Side-chain replacements in a nanobody against bacterial glutathione S-transferase

The starting design is a nanobody modelled against a bacterial glutathione S-transferase, with its CDR3 loop lying along a target strand and reaching a neighbouring helix. All structures here are predicted, and every effect on binding is computed from their interfaces rather than measured.

Target sequence: MRTIYKICPDSAWRQAERDGVFRGSADDVRDGFIHFSTATQVEGTARKHFVGQTGLLLIAIDADGLGEALRWEISRGGEPFPHLYGELDLRHVTAVLDMPARADGYHDIPELAP

Starting nanobody: EVQLVESGGGLVKPGGSLRLSCAASGFTLSESTMAWFRQAPGKEREFVSAISAGGTTAYADSVKGRFTISRDNAKNSLYLQMNSLRAEDTAVYYCAARFGGVPSNSFRLFDVWGQGTLVTVSS

Predicted structure:
């Protein structure tokens, strides 16, 4: 099993749980796919896009279950990032972790499965 | 009425042990994710341990190997066995339930909370 991750505000995730599906952030909708990170990419994503934000969750997803809609596309730093062309069915979610903000505005990243 | 009531807190010396209990009423405990959280003065609630409806357990790194979560379905109760206690374990300990969803260590996703029980680890 390969695990990929989404950083998500708690309110958006509670809505996704009510819906049974996560449709993406505003940026995901604009771009046409849901942005994910690997375990090693999470910190960079947090630093680039989430500085100073609180109430964040880290959503663990089984990448193997997503099929051909999941594509690995070159993005920042010349490295491939996982992108899901479609909605995320919550049956592929394996865990929801807290990602607390620190006083300096960066985040404490829990230990992640690769 | 859905309710969680913790008990078993107290004063204990470093290296000692304590067992916390949480009685659930108004729902079947084994059908939810149950967890223990703790809160030291001036800090946010911190995840300690959880047990899923399916029986899978999880622990914060700071308590792994020292604390054991368990449940007794017949008594509709959750337990936390705390061994090798340290001064940094001093906190109010809360029992919490999460209905539905995948397992989580985020206090933000828990639906029902107990009143808390104080654990003081001091010489």
């Amino acid at each position: 099993m390969r695990t990929i991750y989404k950083i998500c505000p708690d309110s958006a995730w509670r809505q996704a749980e009510r819906d049974g599906v996560f449709r993406g952030s505003a940026d995901d909708v604009r771009d046409g796919f849901i942005h994910f990170s690997t375990a090693t990419q999470v910190e960079g994503t947090a630093r680039k896009h989430f500085v100073g934000q609180t109430g964040l969750l880290l959503i663990a997803i089984d990448a193997d279950g997503l099929g051909e809609a999941l594509r690995w596309e070159i993005s920042r730093g010349g490295e491939p990032f996982p992108h899901l062309y479609g909605e995320l069915d919550l049956r592929h979610v394996t865990a929801v972790l807290d990602m607390p903000a620190r006083a300096d505005g960066y985040h404490d990243i829990p230990e992640l499965a690769p | 009425e859905v309710q969680l009531v913790e008990s078993g807190g107290g004063l204990v010396k470093p290296g000692g042990s304590l067992r916390l209990s949480c009685a659930a009423s108004g729902f079947t405990l084994s059908e939810s994710t149950m967890a223990w959280f703790r809160q030291a003065p001036g800090k946010e609630r911190e995840f300690v341990s959880a047990i899923s409806a399916g029986g899978t357990t999880a622990y914060a790194d700071s308590v792994k190997g020292r604390f054991t979560i368990s449940r007794d379905n017949a008594k509709n109760s959750l337990y936390l066995q705390m061994n090798s206690l340290r001064a940094e374990d001093t906190a109010v300990y809360y029992c919490a339930a999460r209905f539905g969803g995948v397992p989580s260590n985020s206090f933000r996703l828990f639906d029902v909370w107990g009143q808390g029980t104080l654990v003081t680890v001091s010489s």

Numbering runs sequentially along each chain, not by an antibody scheme. Binder residues V102 to S106 follow the target from V93 to D98, forming hydrogen bonds to its backbone. The binder's L109 rests against target R14, L57 and V96. Salt bridges join binder R98 to target E17, and binder R108 to target D10 and D98. Each trial is compared with the incumbent, the best design so far.

Is the variant with F to I at position 107 predicted to bind more strongly? No, it appears comparable, and the starting design stays. Although this position lies in CDR3, neither side chain makes steady contact with the target.

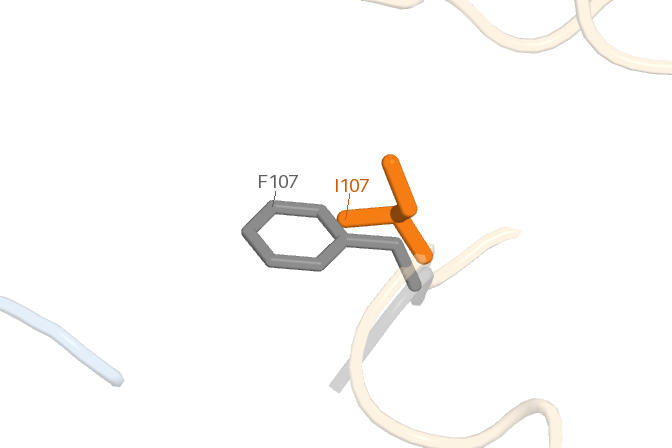
F to I at position 107, with the old side chain gray and the new one orange; target residues, blue in other close-ups, are too distant to be drawn. These views use one predicted model apiece and draw its polar contacts as dashes; the description keeps to bonds found in a majority of the models.

Is predicted binding gained or reduced with R to H at position 98 and L to K at position 109? Reduced. The variant cannot be placed reliably, so its contacts are unknown. Histidine is shorter than arginine and mostly neutral, a poor partner for target E17, while lysine brings charge toward the hydrophobic target residues L57 and V96. Either could be responsible.

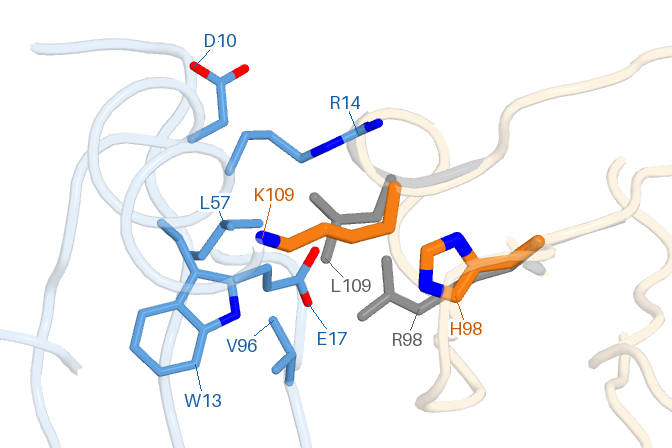
R to H at position 98 and L to K at position 109, overlaid on the incumbent's pose near target R14, E17, L57 and V96.

Imagine the incumbent with N to F at position 105 and D to S at position 111. How would its affinity compare? It is predicted to be lower. Binder N105 touches target L97 and hydrogen-bonds to the backbone at V96 and D98, whereas binder D111 has no steady partner. No dependable pose emerges; losing the asparagine amide is a plausible cause, though the trial does not isolate it.

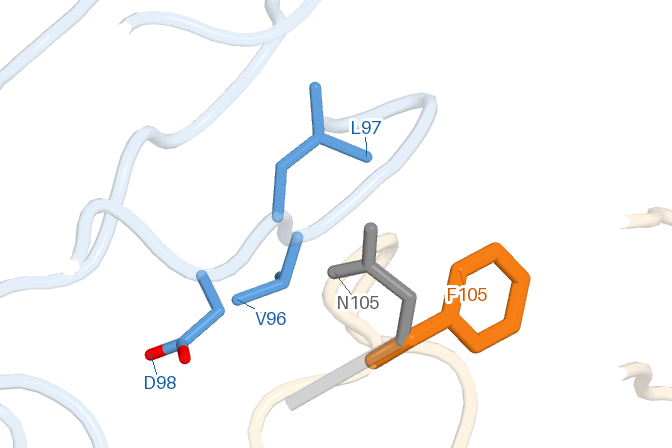
N to F at position 105, overlaid on the incumbent's pose near target V96, L97 and D98.

Is S to M at position 104 predicted to strengthen binding? No, binding appears weaker. The serine sits against target V96 and hydrogen-bonds to its backbone. Methionine lacks the hydroxyl and needs more room, which may be why the variant's placement is uncertain.

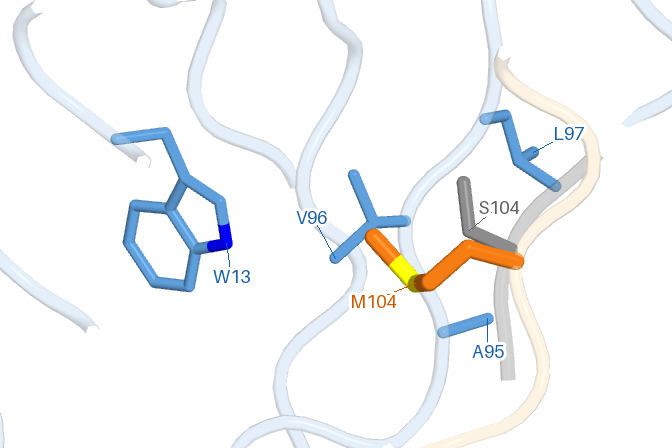
S to M at position 104, overlaid on the incumbent's pose near target W13, A95, V96 and L97.

Does modelled binding rise or fall with N to E at position 105 and L to Y at position 109? It falls, and the new contacts cannot be trusted. Glutamate would bring negative charge near target D98, and tyrosine may be too large for leucine's place against target R14, L57 and V96.

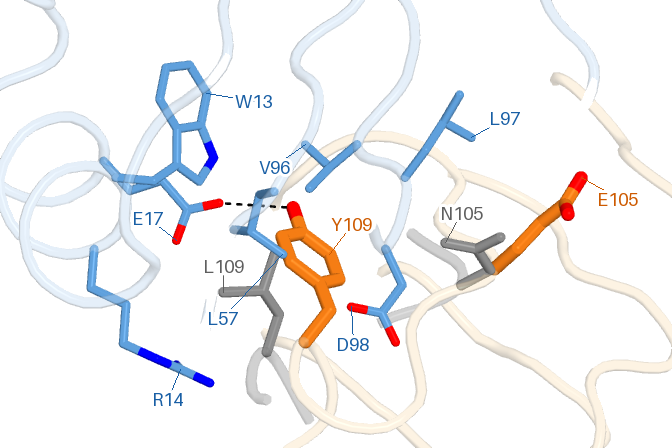
N to E at position 105 and L to Y at position 109, with target R14, L57, V96, L97 and D98.

Suppose the only replacement is S to Y at position 104. What affinity is expected? Lower than the incumbent's. The model finds no convincing pose, suggesting that an aromatic ring does not fit where serine approaches the backbone of target V96.

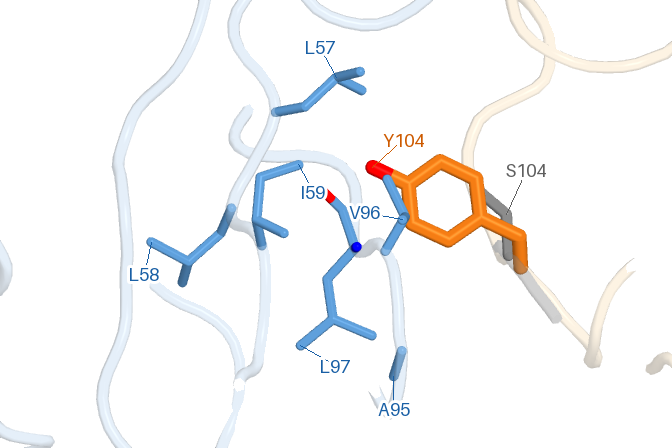
S to Y at position 104, overlaid on the incumbent's pose near target L57, I59, A95 and V96.

Is the variant with P to I at position 103 predicted to bind more strongly? Yes, far more strongly, and it becomes the incumbent. Isoleucine keeps the backbone hydrogen bond with target V96 and adds packing against target A95, although binder R108 loses its packing against target D10. A beta-branched hydrophobic residue favors an extended backbone, so it probably suits this strand better than proline does.

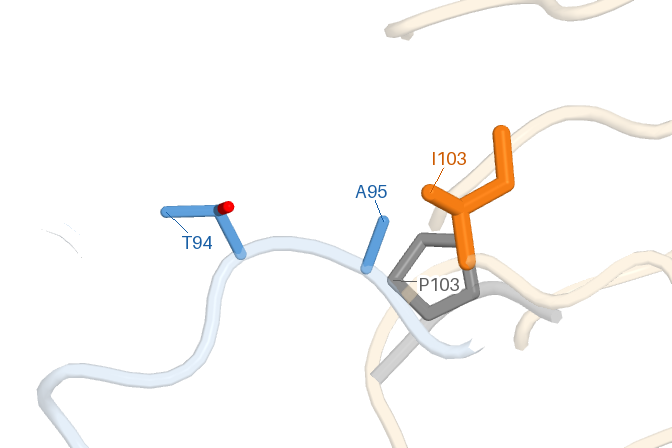
P to I at position 103, with target T94 and A95.

Is computed binding gained or reduced with V to L at position 102? Greatly reduced. The valine nestles against target V93, T94 and A95, while the leucine variant has no reliable placement. Both are hydrophobic, so valine's shorter reach or earlier branching probably matters.

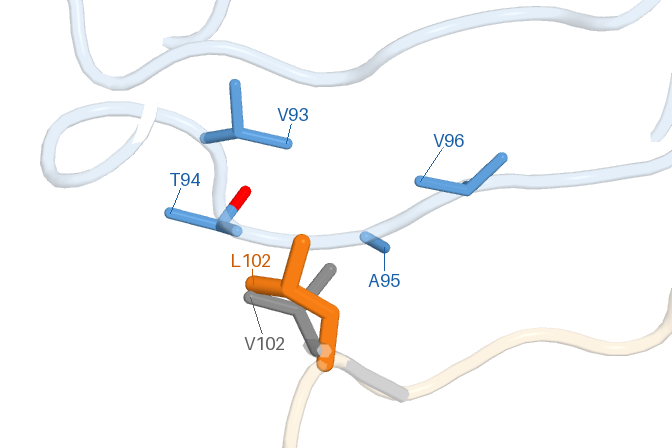
V to L at position 102, with target V93, T94, A95 and V96.

Picture the incumbent with G to L at position 100 and F to I at position 107. How would its affinity compare? It is predicted to be higher, and both replacements are carried forward. Leucine lies against target E17, where glycine has no steady contact, and position 107 still has no partner. Binder L109 also gains a backbone hydrogen bond to target R14, and binder D61 is no longer near the like-charged target E111. Since the replacement at 107 makes little difference alone in the starting design, the new leucine is the likelier contributor.

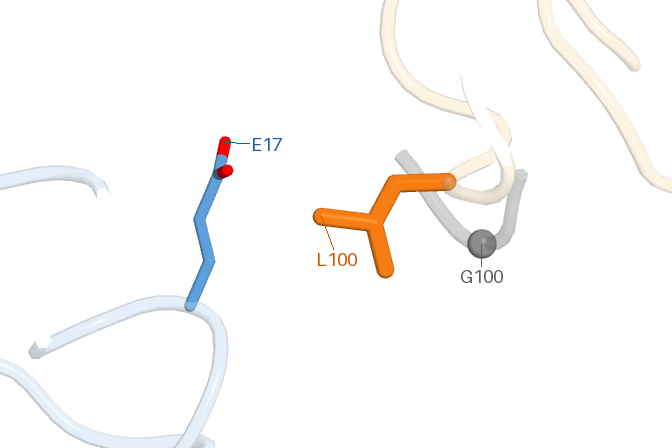
G to L at position 100, with target E17.

Are L to N at position 100 and S to R at position 106 predicted to strengthen binding? No, it appears far weaker. Asparagine only grazes target E17, and binder N105 loses its packing with target L97. Arginine keeps serine's packing against target D98, reaches target L57 and forms salt bridges with target D10 and D98. The lost packing may outweigh these gains, but the contacts do not fully explain so large a drop.

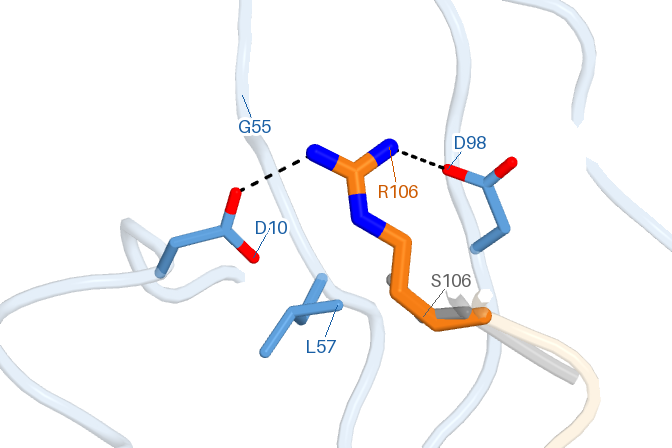
S to R at position 106, with target D10, G55, L57 and D98.

Is predicted binding gained or reduced with R to T at position 98 and R to I at position 108? Sharply reduced, with no trustworthy pose. The arginines pair with target E17 and D10, respectively, and neither neutral replacement can form a salt bridge. Losing both charge pairs is a likely cause, though their shares are unknown.

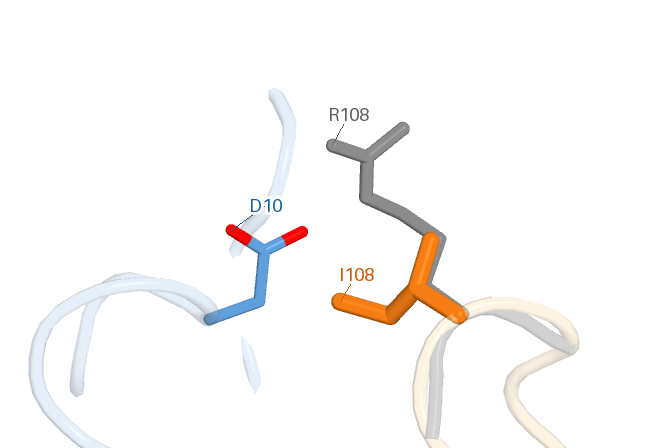
R to I at position 108, overlaid on the incumbent's pose near target D10.

Imagine N to L at position 105 together with L to S at position 109. What affinity is expected? Much lower, and the binding geometry is unresolved. Leucine's side chain cannot replace asparagine's hydrogen bond to the backbone of target D98. Serine, in turn, offers little nonpolar surface to target R14, L57 and V96. Both losses may contribute.

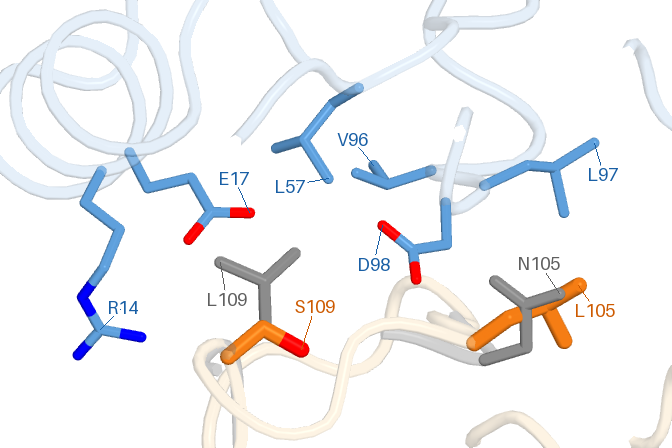
N to L at position 105 and L to S at position 109, overlaid on the incumbent's pose near target R14, L57, V96, L97 and D98.

Is the variant with S to I at position 104 predicted to bind more strongly? No, far more weakly, and its placement is uncertain. Isoleucine suits the neighbouring position 103, but here it removes the hydroxyl facing the backbone of target V96 and probably crowds the strand.

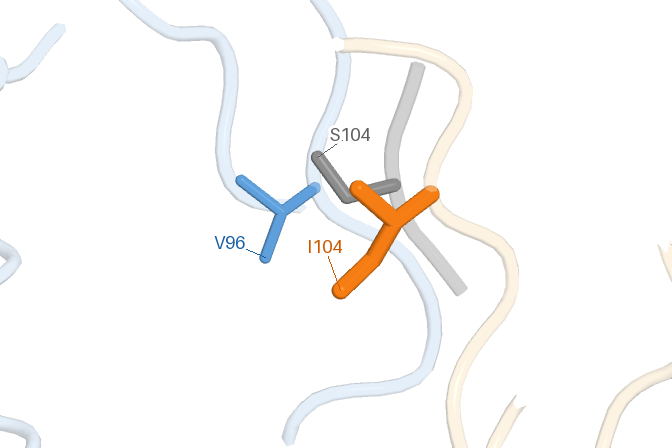
S to I at position 104, with target V96.

Does computed binding rise or fall with R to F at position 108? It falls steeply. Phenylalanine still touches target D10 but loses the salt bridge. It gains a backbone hydrogen bond to target R14 as binder L109 loses one. A large nonpolar ring is probably a poor neighbour for the aspartate.

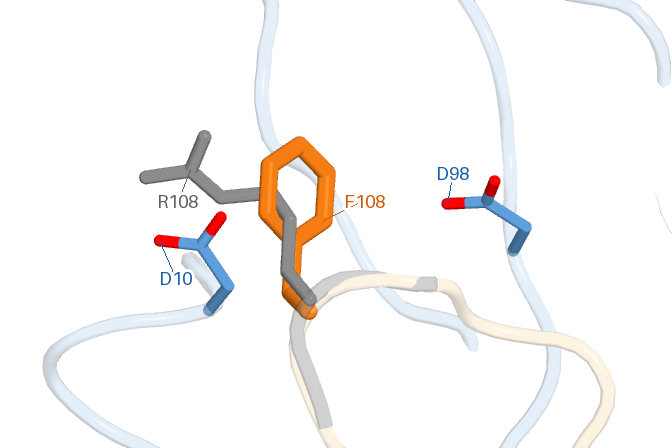
R to F at position 108, with target D10 and D98.

Suppose the incumbent takes L to F at position 29 and A to L at position 58. How would its affinity compare? It is predicted to be higher, making this the new incumbent. Position 29, in CDR1, has no steady target contact before or after. In CDR2, the longer L58 just brushes target L97. Meanwhile binder L109 loses its hydrogen bond to target R14 and its packing with target L57, and binder D111 loses a salt bridge that it makes with target R14 in the preceding incumbent. These contacts do not explain the improvement.

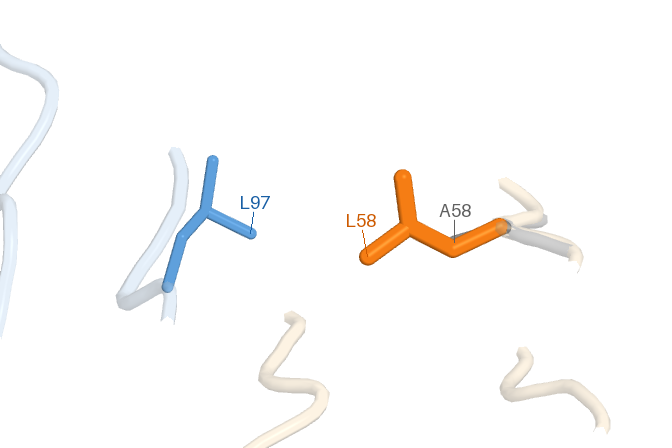
A to L at position 58, with target L97.

Is S to I at position 104 predicted to strengthen binding in this new incumbent? No, binding again appears far weaker, without a dependable pose. The serine still hydrogen-bonds to the backbone of target V96, and the changes in the other loops seem to make it no easier to replace.

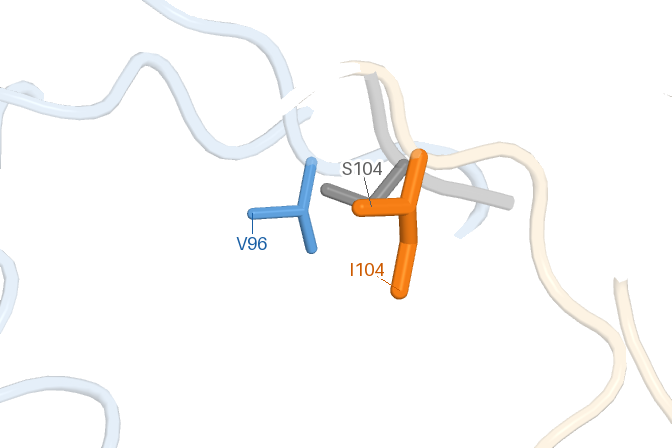
S to I at position 104, beside target V96.

Is modelled binding gained or reduced with L to W at position 58 and R to A at position 108? Neither; it is about unchanged, and the incumbent stays. Tryptophan lies against target A95 and L97, while alanine touches target D10 without a salt bridge. Binder S106 trades its hydrogen bond with target D98 for packing, binder L109 regains target L57, and binder N105 loses target L97. The added packing may offset the lost charge pair, but neither replacement is tested alone.

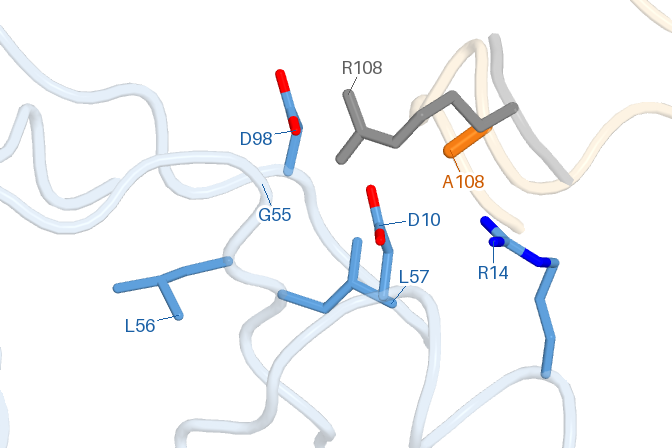
R to A at position 108, with target D10, R14, L57 and D98.

Imagine a version differing only by N to W at position 105. What affinity is expected? Far lower. Asparagine fits against target L97 while hydrogen-bonding to the backbone of target D98. The variant cannot be positioned with confidence, and the bulky indole probably cannot reproduce that compact polar contact.

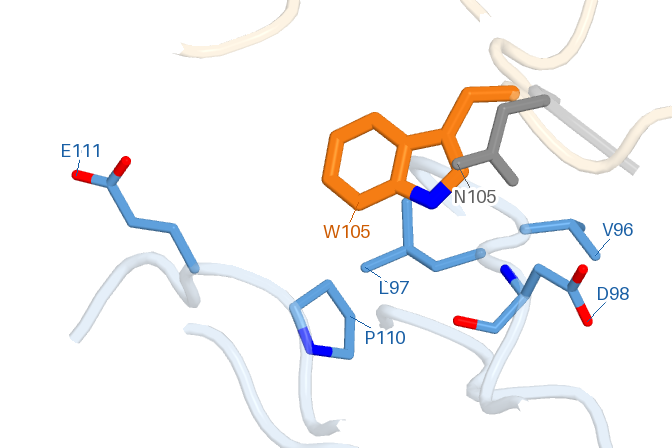
N to W at position 105, with target V96, L97, D98, P110 and E111.

Is the variant with S to T at position 104 and R to S at position 108 predicted to bind more strongly? No, more weakly. Threonine preserves the packing and hydrogen bond with target V96. At 108, a hydrogen bond to target D10 replaces the salt bridge and packing, and binder L100 also loses its hold on target E17. Those losses may explain the decline, though a cost from threonine cannot be excluded.

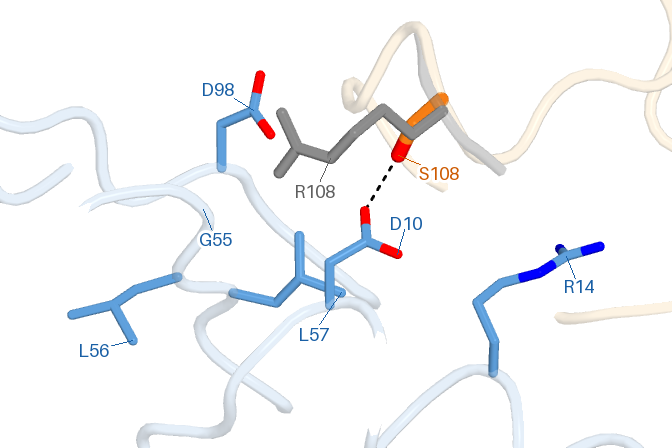
R to S at position 108, with target D10, R14, L57 and D98.

The best design overall carries L to F at position 29, A to L at position 58, G to L at position 100, P to I at position 103 and F to I at position 107. Its interface is modelled with confidence, and its predicted binding is far better than the starting design's.

Final sequence: EVQLVESGGGLVKPGGSLRLSCAASGFTFSESTMAWFRQAPGKEREFVSAISAGGTTLYADSVKGRFTISRDNAKNSLYLQMNSLRAEDTAVYYCAARFLGVISNSIRLFDVWGQGTLVTVSS

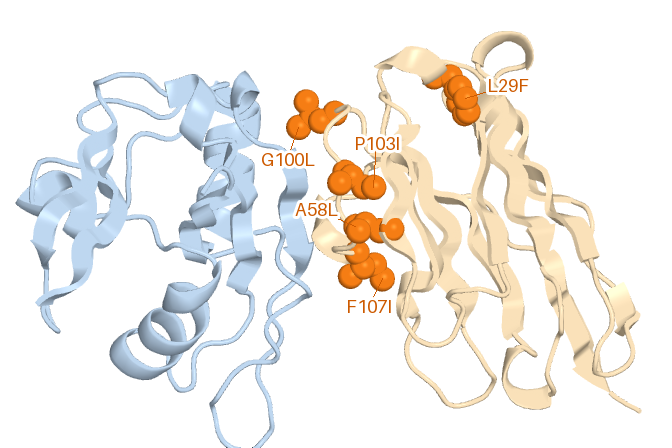
The whole final complex, with the target pale blue, the binder pale orange and side chains that differ from the start as orange spheres.

What does this target want from a binder? The predictions favor a CDR3 that closely follows the target from V93 to D98. That means beta-branched hydrophobic residues at binder positions 102 and 103, valine and isoleucine respectively, followed by the small hydrogen-bonding S104, N105 and S106. Around this core, they favor leucine at 100 against target E17, leucine at 109 against target R14 and V96, and arginines at 98 and 108 facing target E17 and D10. Alanine at 108 is tolerated when paired with tryptophan at 58.

The predictions disfavor bulky side chains at binder positions 104 and 105, leucine at 102 and phenylalanine at 108. Less certainly, since the evidence comes from paired replacements, they also disfavor polar or charged residues at 109, removing the arginine at 98, and giving up packing at 100 while adding salt bridges at 106.